Nanobody variants against 7,8-dihydroneopterin aldolase

The target was 7,8-dihydroneopterin aldolase from Gammaproteobacteria.

Target sequence: MTDRIIIRDLRVRAIVGVNRWEKAAPQVVGVDLEIGADVAKAAEADEIAATVDYKRVSRDIAALAESRSYELIETMAEAIASLVLGEHGAQWVRVTARKPFALRNARDVGVVIERGDLKREDE

Starting nanobody, numbered sequentially along the chain: QVQLVESGGGVVQPGRSLRLSCAASGFNSSIFKMGWYRQAPGKQRELVASIGTIFGRTNYADSVKGRFTISRDNSKNTMYLQMNSLKPEDTAVYYCATSELIGGRIIPNAHWGQGTQVTVSS

A model of the two together, with the target as the first chain:
């Protein structure tokens, strides 16, 4: 069993796509995160400093999304993973990033990536 | 591919300052964190400070908090370590390193520089 913090359907504004109309205005991209964390240890200390600060993660992702444009949703997902691993003390993250209305008959289209090491039992 | 070159080491008296530089070439998007490490004679290499590649958030070893400052310039190809109020226990070879995602896995300190000597003696 590997504990994780979850953030579901974080909505951020981002310019994502290769088409001229996609580059002209931001879209609302949906982001899910699963972040590896030692929940038992954080609960023992009962302090925000002992865990991943999900409010700060959410603000940083929104800022990252607004600060750059991306041709591919995959590139945005990779940047989010790097931010979480490099600046928020995580050892593992799963990132889902979704563009609404990218296909006529689909609610959204997106990618799921996993980065880092969630578990070390079989090293 | 990624190459790291440290500079700025030297011999200084206690209480003085030095600024280390790490010039990086071949920097790429798989690099998510950079750091300074040090190794004193007879001791294990230890993290001194690290900095993220997205927003530049920093982390410091307890032994250097308040005295050392890690930073990156706007080009993002050079990392610095400002070392103030140096003590004899800061004497070590200082290395810069990068952490990378390779094949979806973390490779901590995938690339290292050659090191620069810092000696603090009275």
């Amino acid at each position: 069993m590997t504990d994780r913090i979850i953030i579901r359907d974080l909505r951020v504004r981002a310019i994502v796509g290769v088409n001229r109309w996609e580059k002209a205005a931001p879209q609302v991209v949906g982001v899910d995160l699963e972040i590896g964390a030692d929940v038992a240890k954080a609960a023992e200390a009962d302090e925000i400093a002992a865990t991943v600060d999900y409010k700060r993660v959410s603000r940083d992702i929104a800022a990252l999304a607004e600060s750059r444009s991306y041709e591919l949703i995959e590139t945005m997902a990779e940047a989010i993973a790097s931010l979480v691993l490099g600046e928020h003390g995580a050892q593992w993250v799963r990132v889902t990033a979704r563009k609404p209305f990218a296909l006529r008959n689909a609610r959204d289209v997106g990618v799921v990536i996993e980065r880092g090491d969630l578990k070390r039992e079989d090293e | 591919q990624v190459q790291l070159v440290e500079s700025g080491g030297g011999v200084v008296q206690p209480g003085r300052s030095l600024r280390l530089s790490c010039a990086a070439s071949g920097f790429n998007s798989s690099i998510f964190k950079m750091g300074w490490y040090r190794q004193a004679p007879g001791k294990q290499r230890e993290l001194v400070a690290s900095i993220g590649t997205i927003f530049g958030r920093t982390n410091y070893a307890d032994s250097v908090k308040g005295r050392f400052t890690i930073s990156r310039d706007n080009s993002k190809n050079t990392m610095y370590l400002q070392m103030n109020s140096l003590k004899p226990e800061d004497t070590a070879v200082y290395y810069c390193a990068t952490s990378e995602l390779i094949g979806g896995r973390i490779i901590p300190n995938a690339h290292w520089g050659q090191g620069t000597q810092v000696t603090v003696s009275s």

All structures and binding outcomes here were computed, not measured.

1. The first candidate swapped G to L at position 52, in the binder's CDR2, where glycine had only grazed target G86 and E87. The swap was predicted to be harmless but no help, and the starting design remained the baseline. L52 rested against target E87, and the nanobody sat in a different pose, possibly to make room for the side chain.

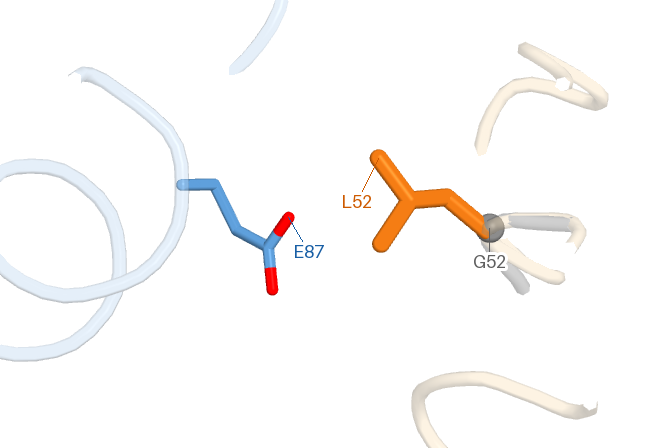
G to L at position 52 beside target E87, with the old binder laid onto the new pose; the old side chain is gray, the new one orange and target residues blue. Here and below, any dashes link polar atoms that lie close in one sampled model; the text goes by what most predictions agree on, which may be fewer bonds.

2. This candidate combined K to G at position 33 in CDR1 with R to K at position 57 in CDR2. K33 had brushed target G86. R57 had formed a salt bridge with target D60, lain against E87 and the like-charged R56, and hydrogen-bonded to E87 through its backbone. Computed binding went down sharply, and neither swap was kept. No reliable pose emerged. Glycine may have loosened its loop, or lysine may have replaced arginine poorly, but the effects could not be separated.

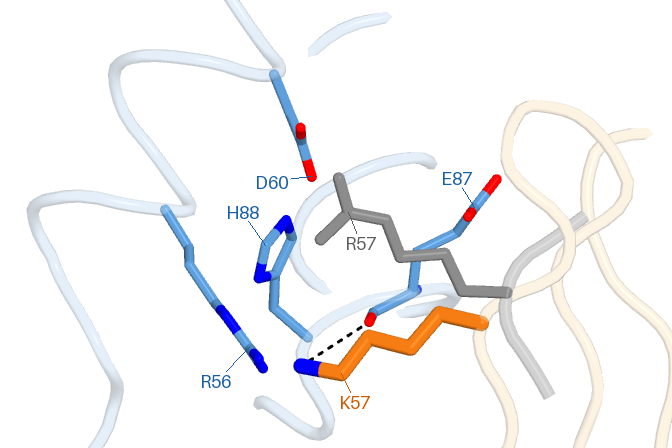
R to K at position 57, with target R56, D60, E87 and H88.

3. S to I at position 29 replaced a CDR1 serine that had made only glancing contact with target S82. The predicted effect was strongly negative, so the baseline stood. The variant could not be placed on the target with confidence, and the serine's faint contact did not explain so large a loss.

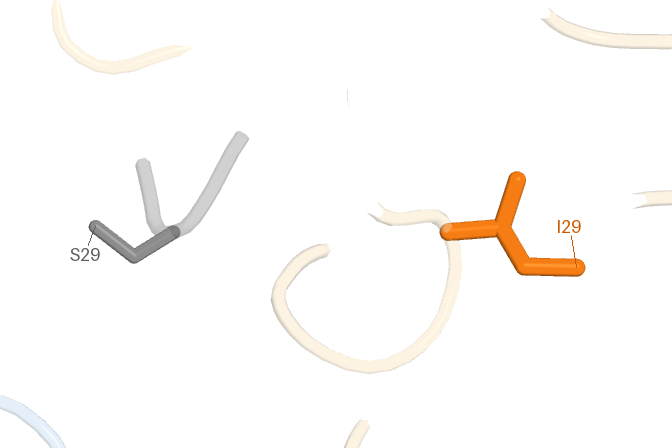
S to I at position 29, with the variant laid onto the earlier design's pose and no target residue close enough to draw.

4. In CDR3, N to Y at position 109 changed a residue that had no steady contact with the target. Computed binding stayed about level, and the swap was not carried forward. Tyrosine found no lasting partner either, which suggested that this position lay outside the interface.

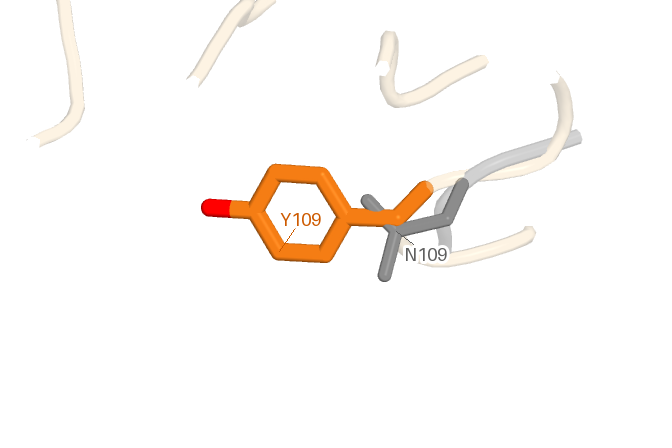
N to Y at position 109, with no target residue near enough to show.

5. F to S at position 32 exchanged a CDR1 ring that had rested on target S82, L85 and G86, at the end of a helix. The swap was expected to hurt and was dropped. There was no dependable pose to inspect, but a small polar serine probably could not cover the patch that phenylalanine had buried.

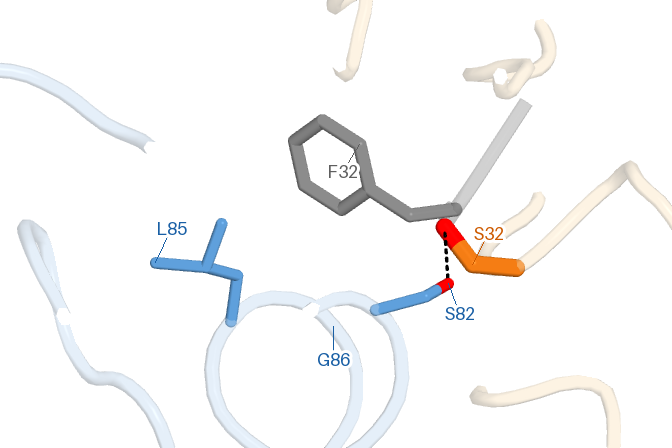
F to S at position 32, with target S82, L85 and G86.

6. The next candidate paired F to I at position 32 with F to V at position 55. F32 had covered target S82, L85 and G86, while F55, in CDR2, had touched target D60, A63, L64 and L83 and made a backbone hydrogen bond to E87. Computed binding went up greatly, and this became the baseline.

I32 kept the ring's partners. V55 gave up target A63 and L64 but retained the rest. Nearby, the backbone of binder I54 gained a hydrogen bond to target R68, while binder R57 stopped leaning on target E87 and came near the positive R59. Smaller branched side chains may have let the loops settle more comfortably against the helices, though neither swap could be credited alone.

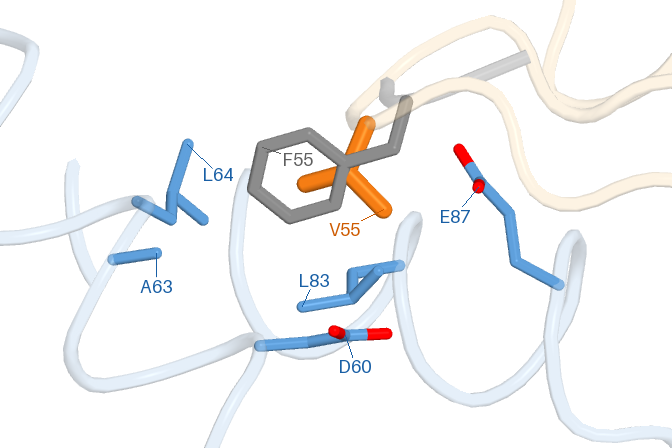
F to V at position 55, with target D60, A63, L64, L83 and E87.

7. R to Y at position 57 replaced an arginine that had lain against target R56, D60 and H88, with a salt bridge to D60 and a backbone hydrogen bond to E87. Its charge had sat close to target R56 and R59. The swap was predicted to be helpful and joined the baseline.

Y57 hydrogen-bonded to target D60, nestled against R56, D60, E87 and H88, and kept the backbone bond. Binder I54 and V55 came to rest on target E87, although I54 lost its contacts with L64 and R68. A neutral ring plausibly relieved repulsion from the target's arginines while still giving D60 a polar partner.

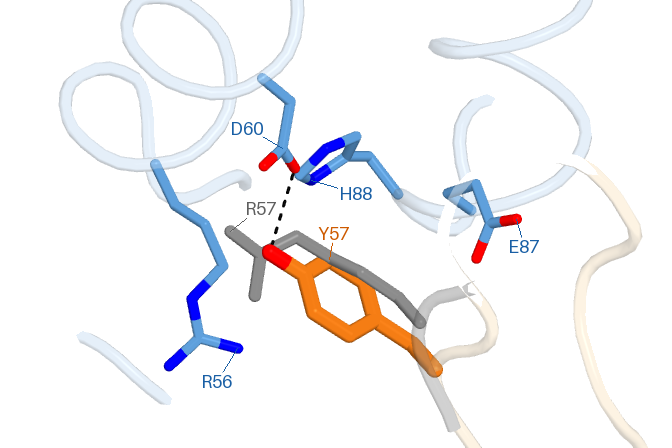
R to Y at position 57, with target R56, D60, E87 and H88.

8. G to A at position 52 came together with Y to R at position 57. G52 had skimmed target G86 and E87, while Y57 had sat among target R56, D60, E87 and H88, hydrogen-bonding to both acidic residues. The pair was predicted to be very harmful and was set aside. No trustworthy pose was found. Restoring arginine undid the previous gain, and alanine may have added crowding, but it was not tested alone.

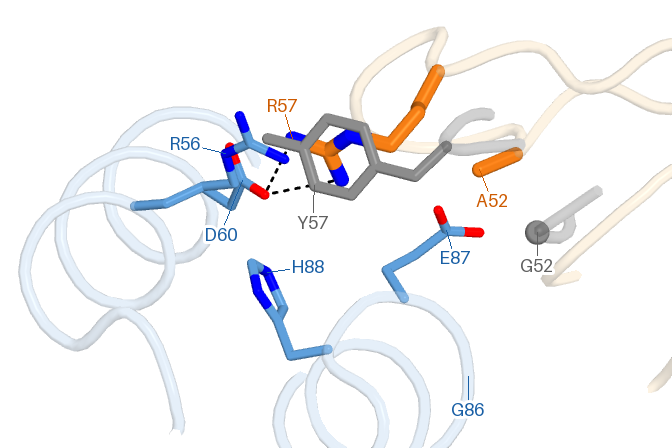
Y to R at position 57 and G to A at position 52, with target R56, D60, G86, E87 and H88.

9. I to T at position 32 altered the side chain lying across target S82, L85 and G86. Computed binding went down steeply, so isoleucine stayed. T32 held on to G86 only. Binder L101 picked up target S82 but lost R115, binder T53 lost its backbone bond to target E87, and binder I106 parted from target Q91. Threonine is branched like isoleucine but smaller and polar, so, as with serine, the likely problem was too little hydrophobic bulk.

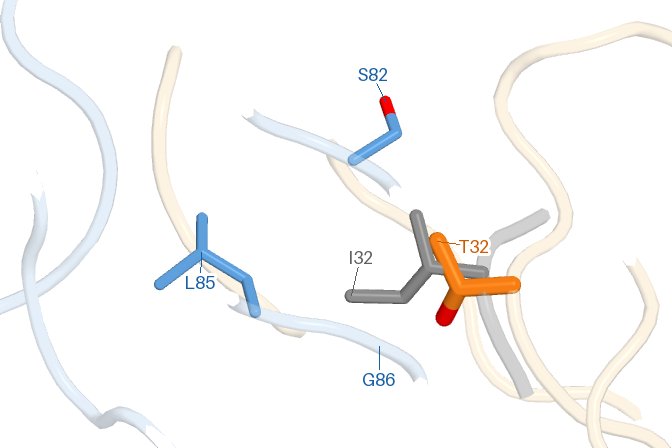
I to T at position 32, with target S82, L85 and G86.

10. This candidate carried K to R at position 33 and I to M at position 54. K33 had scarcely reached target G86. I54 had touched target S82, L83 and E87, with a backbone hydrogen bond to E87. The predicted effect was positive, and both swaps entered the baseline.

R33 pressed against target G86 and hydrogen-bonded to its backbone. M54 no longer leaned on target E87 but kept the bond to it, and reached L64 and A79 as well as S82 and L83. Flexible methionine may have filled the hydrophobic space between the helices better, while arginine added a polar anchor. Their separate shares were unknown.

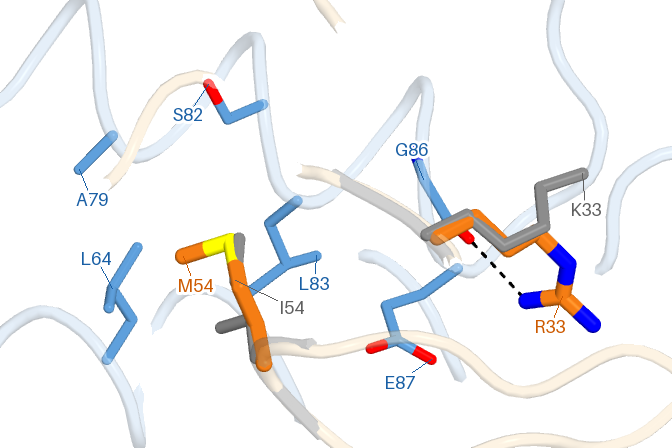
I to M at position 54 and K to R at position 33, with target L64, A79, S82, L83, G86 and E87.

11. L to P at position 101 changed a CDR3 leucine that had rested against target L85 and R115. This was expected to hurt badly, and the baseline kept leucine. P101 lost those partners and merely grazed target S82. Proline probably lacked the reach, and its constrained backbone may also have reshaped the loop.

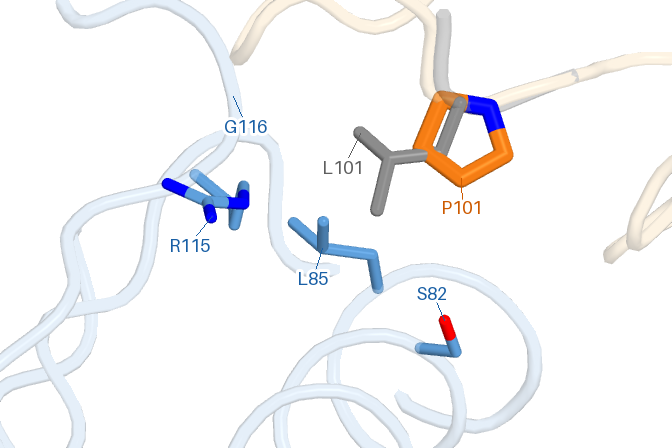
L to P at position 101, with target S82, L85, R115 and G116.

12. G to R at position 52 put a long, charged side chain where glycine had lightly touched target G86 and E87. The predicted effect was heavily negative, so glycine was retained. The variant had no convincing pose, despite the opposite charge on offer at target E87. Size alone was an incomplete explanation, since leucine had been tolerated in the starting design, albeit with a changed pose. Perhaps space was tight and this variant could not make a similar adjustment.

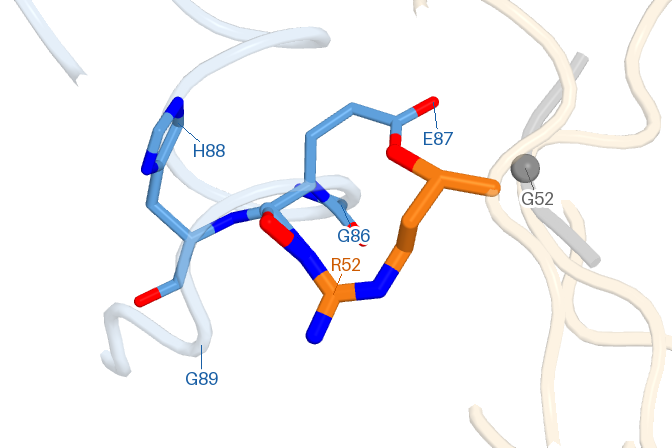
G to R at position 52, with target G86, E87, H88 and G89.

13. I to V at position 106 shortened a CDR3 side chain that had contacted target L85, Q91 and G116. Computed binding hardly moved, and the baseline was unchanged. V106 touched only L85, suggesting that the side-chain contacts with Q91 and G116 contributed little.

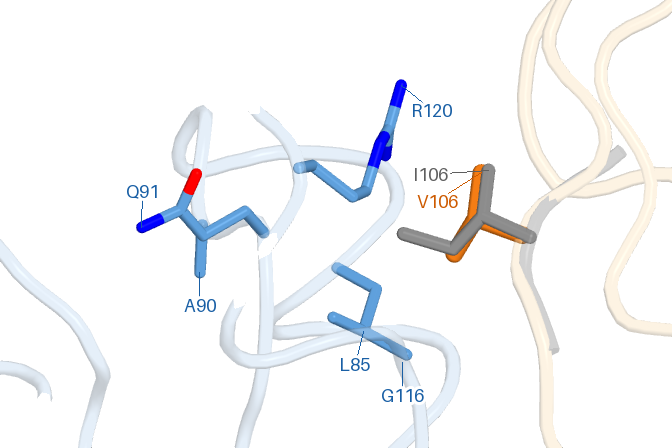
I to V at position 106, with target L85, A90, Q91, G116 and R120.

14. Y to R at position 57 was combined with I to K at position 106. Y57 had engaged target R56, D60, E87 and H88, and I106 had lain on target L85, Q91 and G116. Together the swaps were predicted to be harmless, with no real gain, and neither was adopted.

R57 restored the salt bridge to target D60, along with the close approach to the like-charged R56. K106 stayed against target L85 and hydrogen-bonded to the backbones of L85 and A90. Since tyrosine had earlier outperformed arginine, lysine's new bonds may have offset a loss at position 57, although lysine was not tried separately.

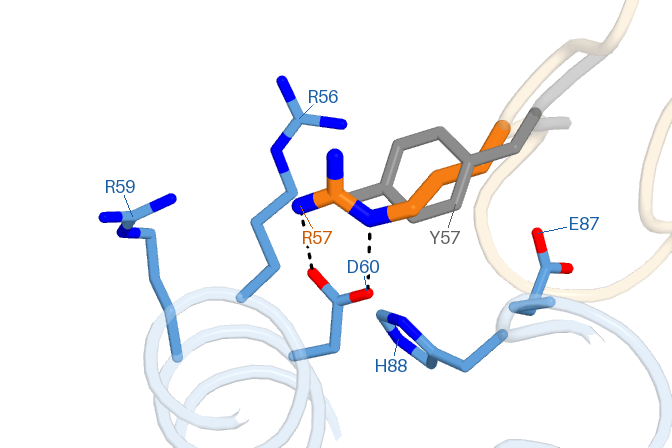
Y to R at position 57, with target R56, R59, D60, E87 and H88.

15. R to S at position 33 accompanied V to L at position 55. R33 had touched target G86 and bonded to its backbone, while V55 had contacted target D60, L83 and E87. Computed binding went down, and the baseline stood. S33 lost the hydrogen bond and only brushed G86, whereas L55 kept valine's contacts, including its backbone bond to E87. That hinted at position 33 as the cause, but a cost from the larger leucine could not be excluded.

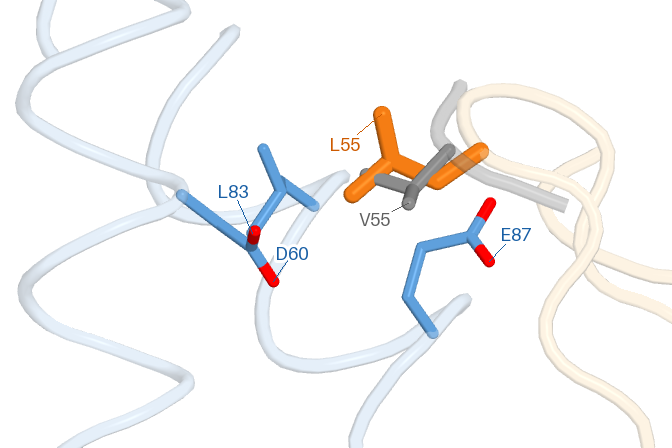
V to L at position 55, with target D60, L83 and E87.

16. This candidate joined T to R at position 53 in CDR2 with L to K at position 101. The backbone of T53 had hydrogen-bonded to target E87, and L101 had lain against target L85 and R115. The combination was predicted to be severely harmful and was not kept. No pose could be assigned with confidence. Lysine may have been repelled by target R115, or arginine may have disturbed the loop around E87, but neither swap was isolated.

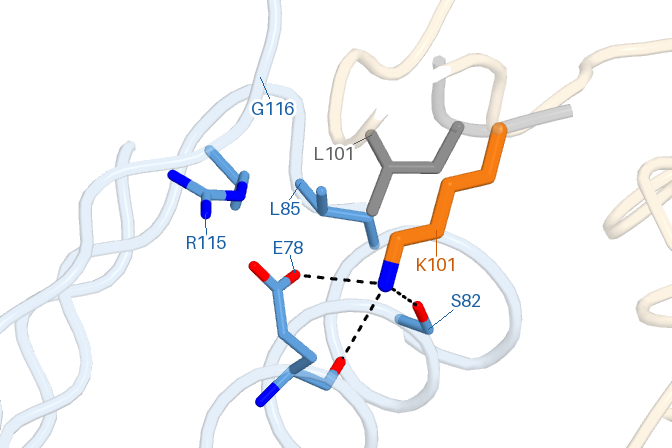
L to K at position 101, with target E78, S82, L85, R115 and G116.

The best design overall was candidate 10, with a confidently modelled interface and computed binding far above the start. It carried F to I at position 32, K to R at position 33, I to M at position 54, F to V at position 55 and R to Y at position 57.

Final sequence: QVQLVESGGGVVQPGRSLRLSCAASGFNSSIIRMGWYRQAPGKQRELVASIGTMVGYTNYADSVKGRFTISRDNSKNTMYLQMNSLKPEDTAVYYCATSELIGGRIIPNAHWGQGTQVTVSS

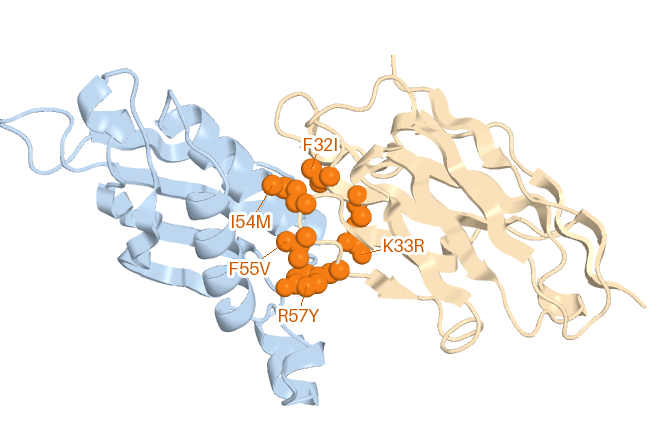
The whole final complex, with the target pale blue, the binder pale orange and the side chains that differ from the start as orange spheres.

Against this target, the predictions favored a CDR2 whose backbone, from positions 53 to 56 and on through 57, hydrogen-bonded to target E87. Around that anchor, they favored a neutral aromatic side chain at 57 that could bond to target D60 without repelling R56 and R59. They also favored hydrophobic bulk at 32, over target S82, L85 and G86, and leucine at 101, against target L85 and R115. Flexible methionine at 54, compact valine at 55 and an arginine at 33 reaching the backbone of target G86 were supported too, though only through paired swaps.

In CDR3, binder G104 bonded backbone to backbone with target G116, and binder R105 formed a salt bridge with target D117, but neither was varied. Positions 106 and 109 tolerated the changes tried. The predictions argued against small polar residues at 32, proline at 101, isoleucine at 29 and arginine at 52, where nothing tried improved on glycine.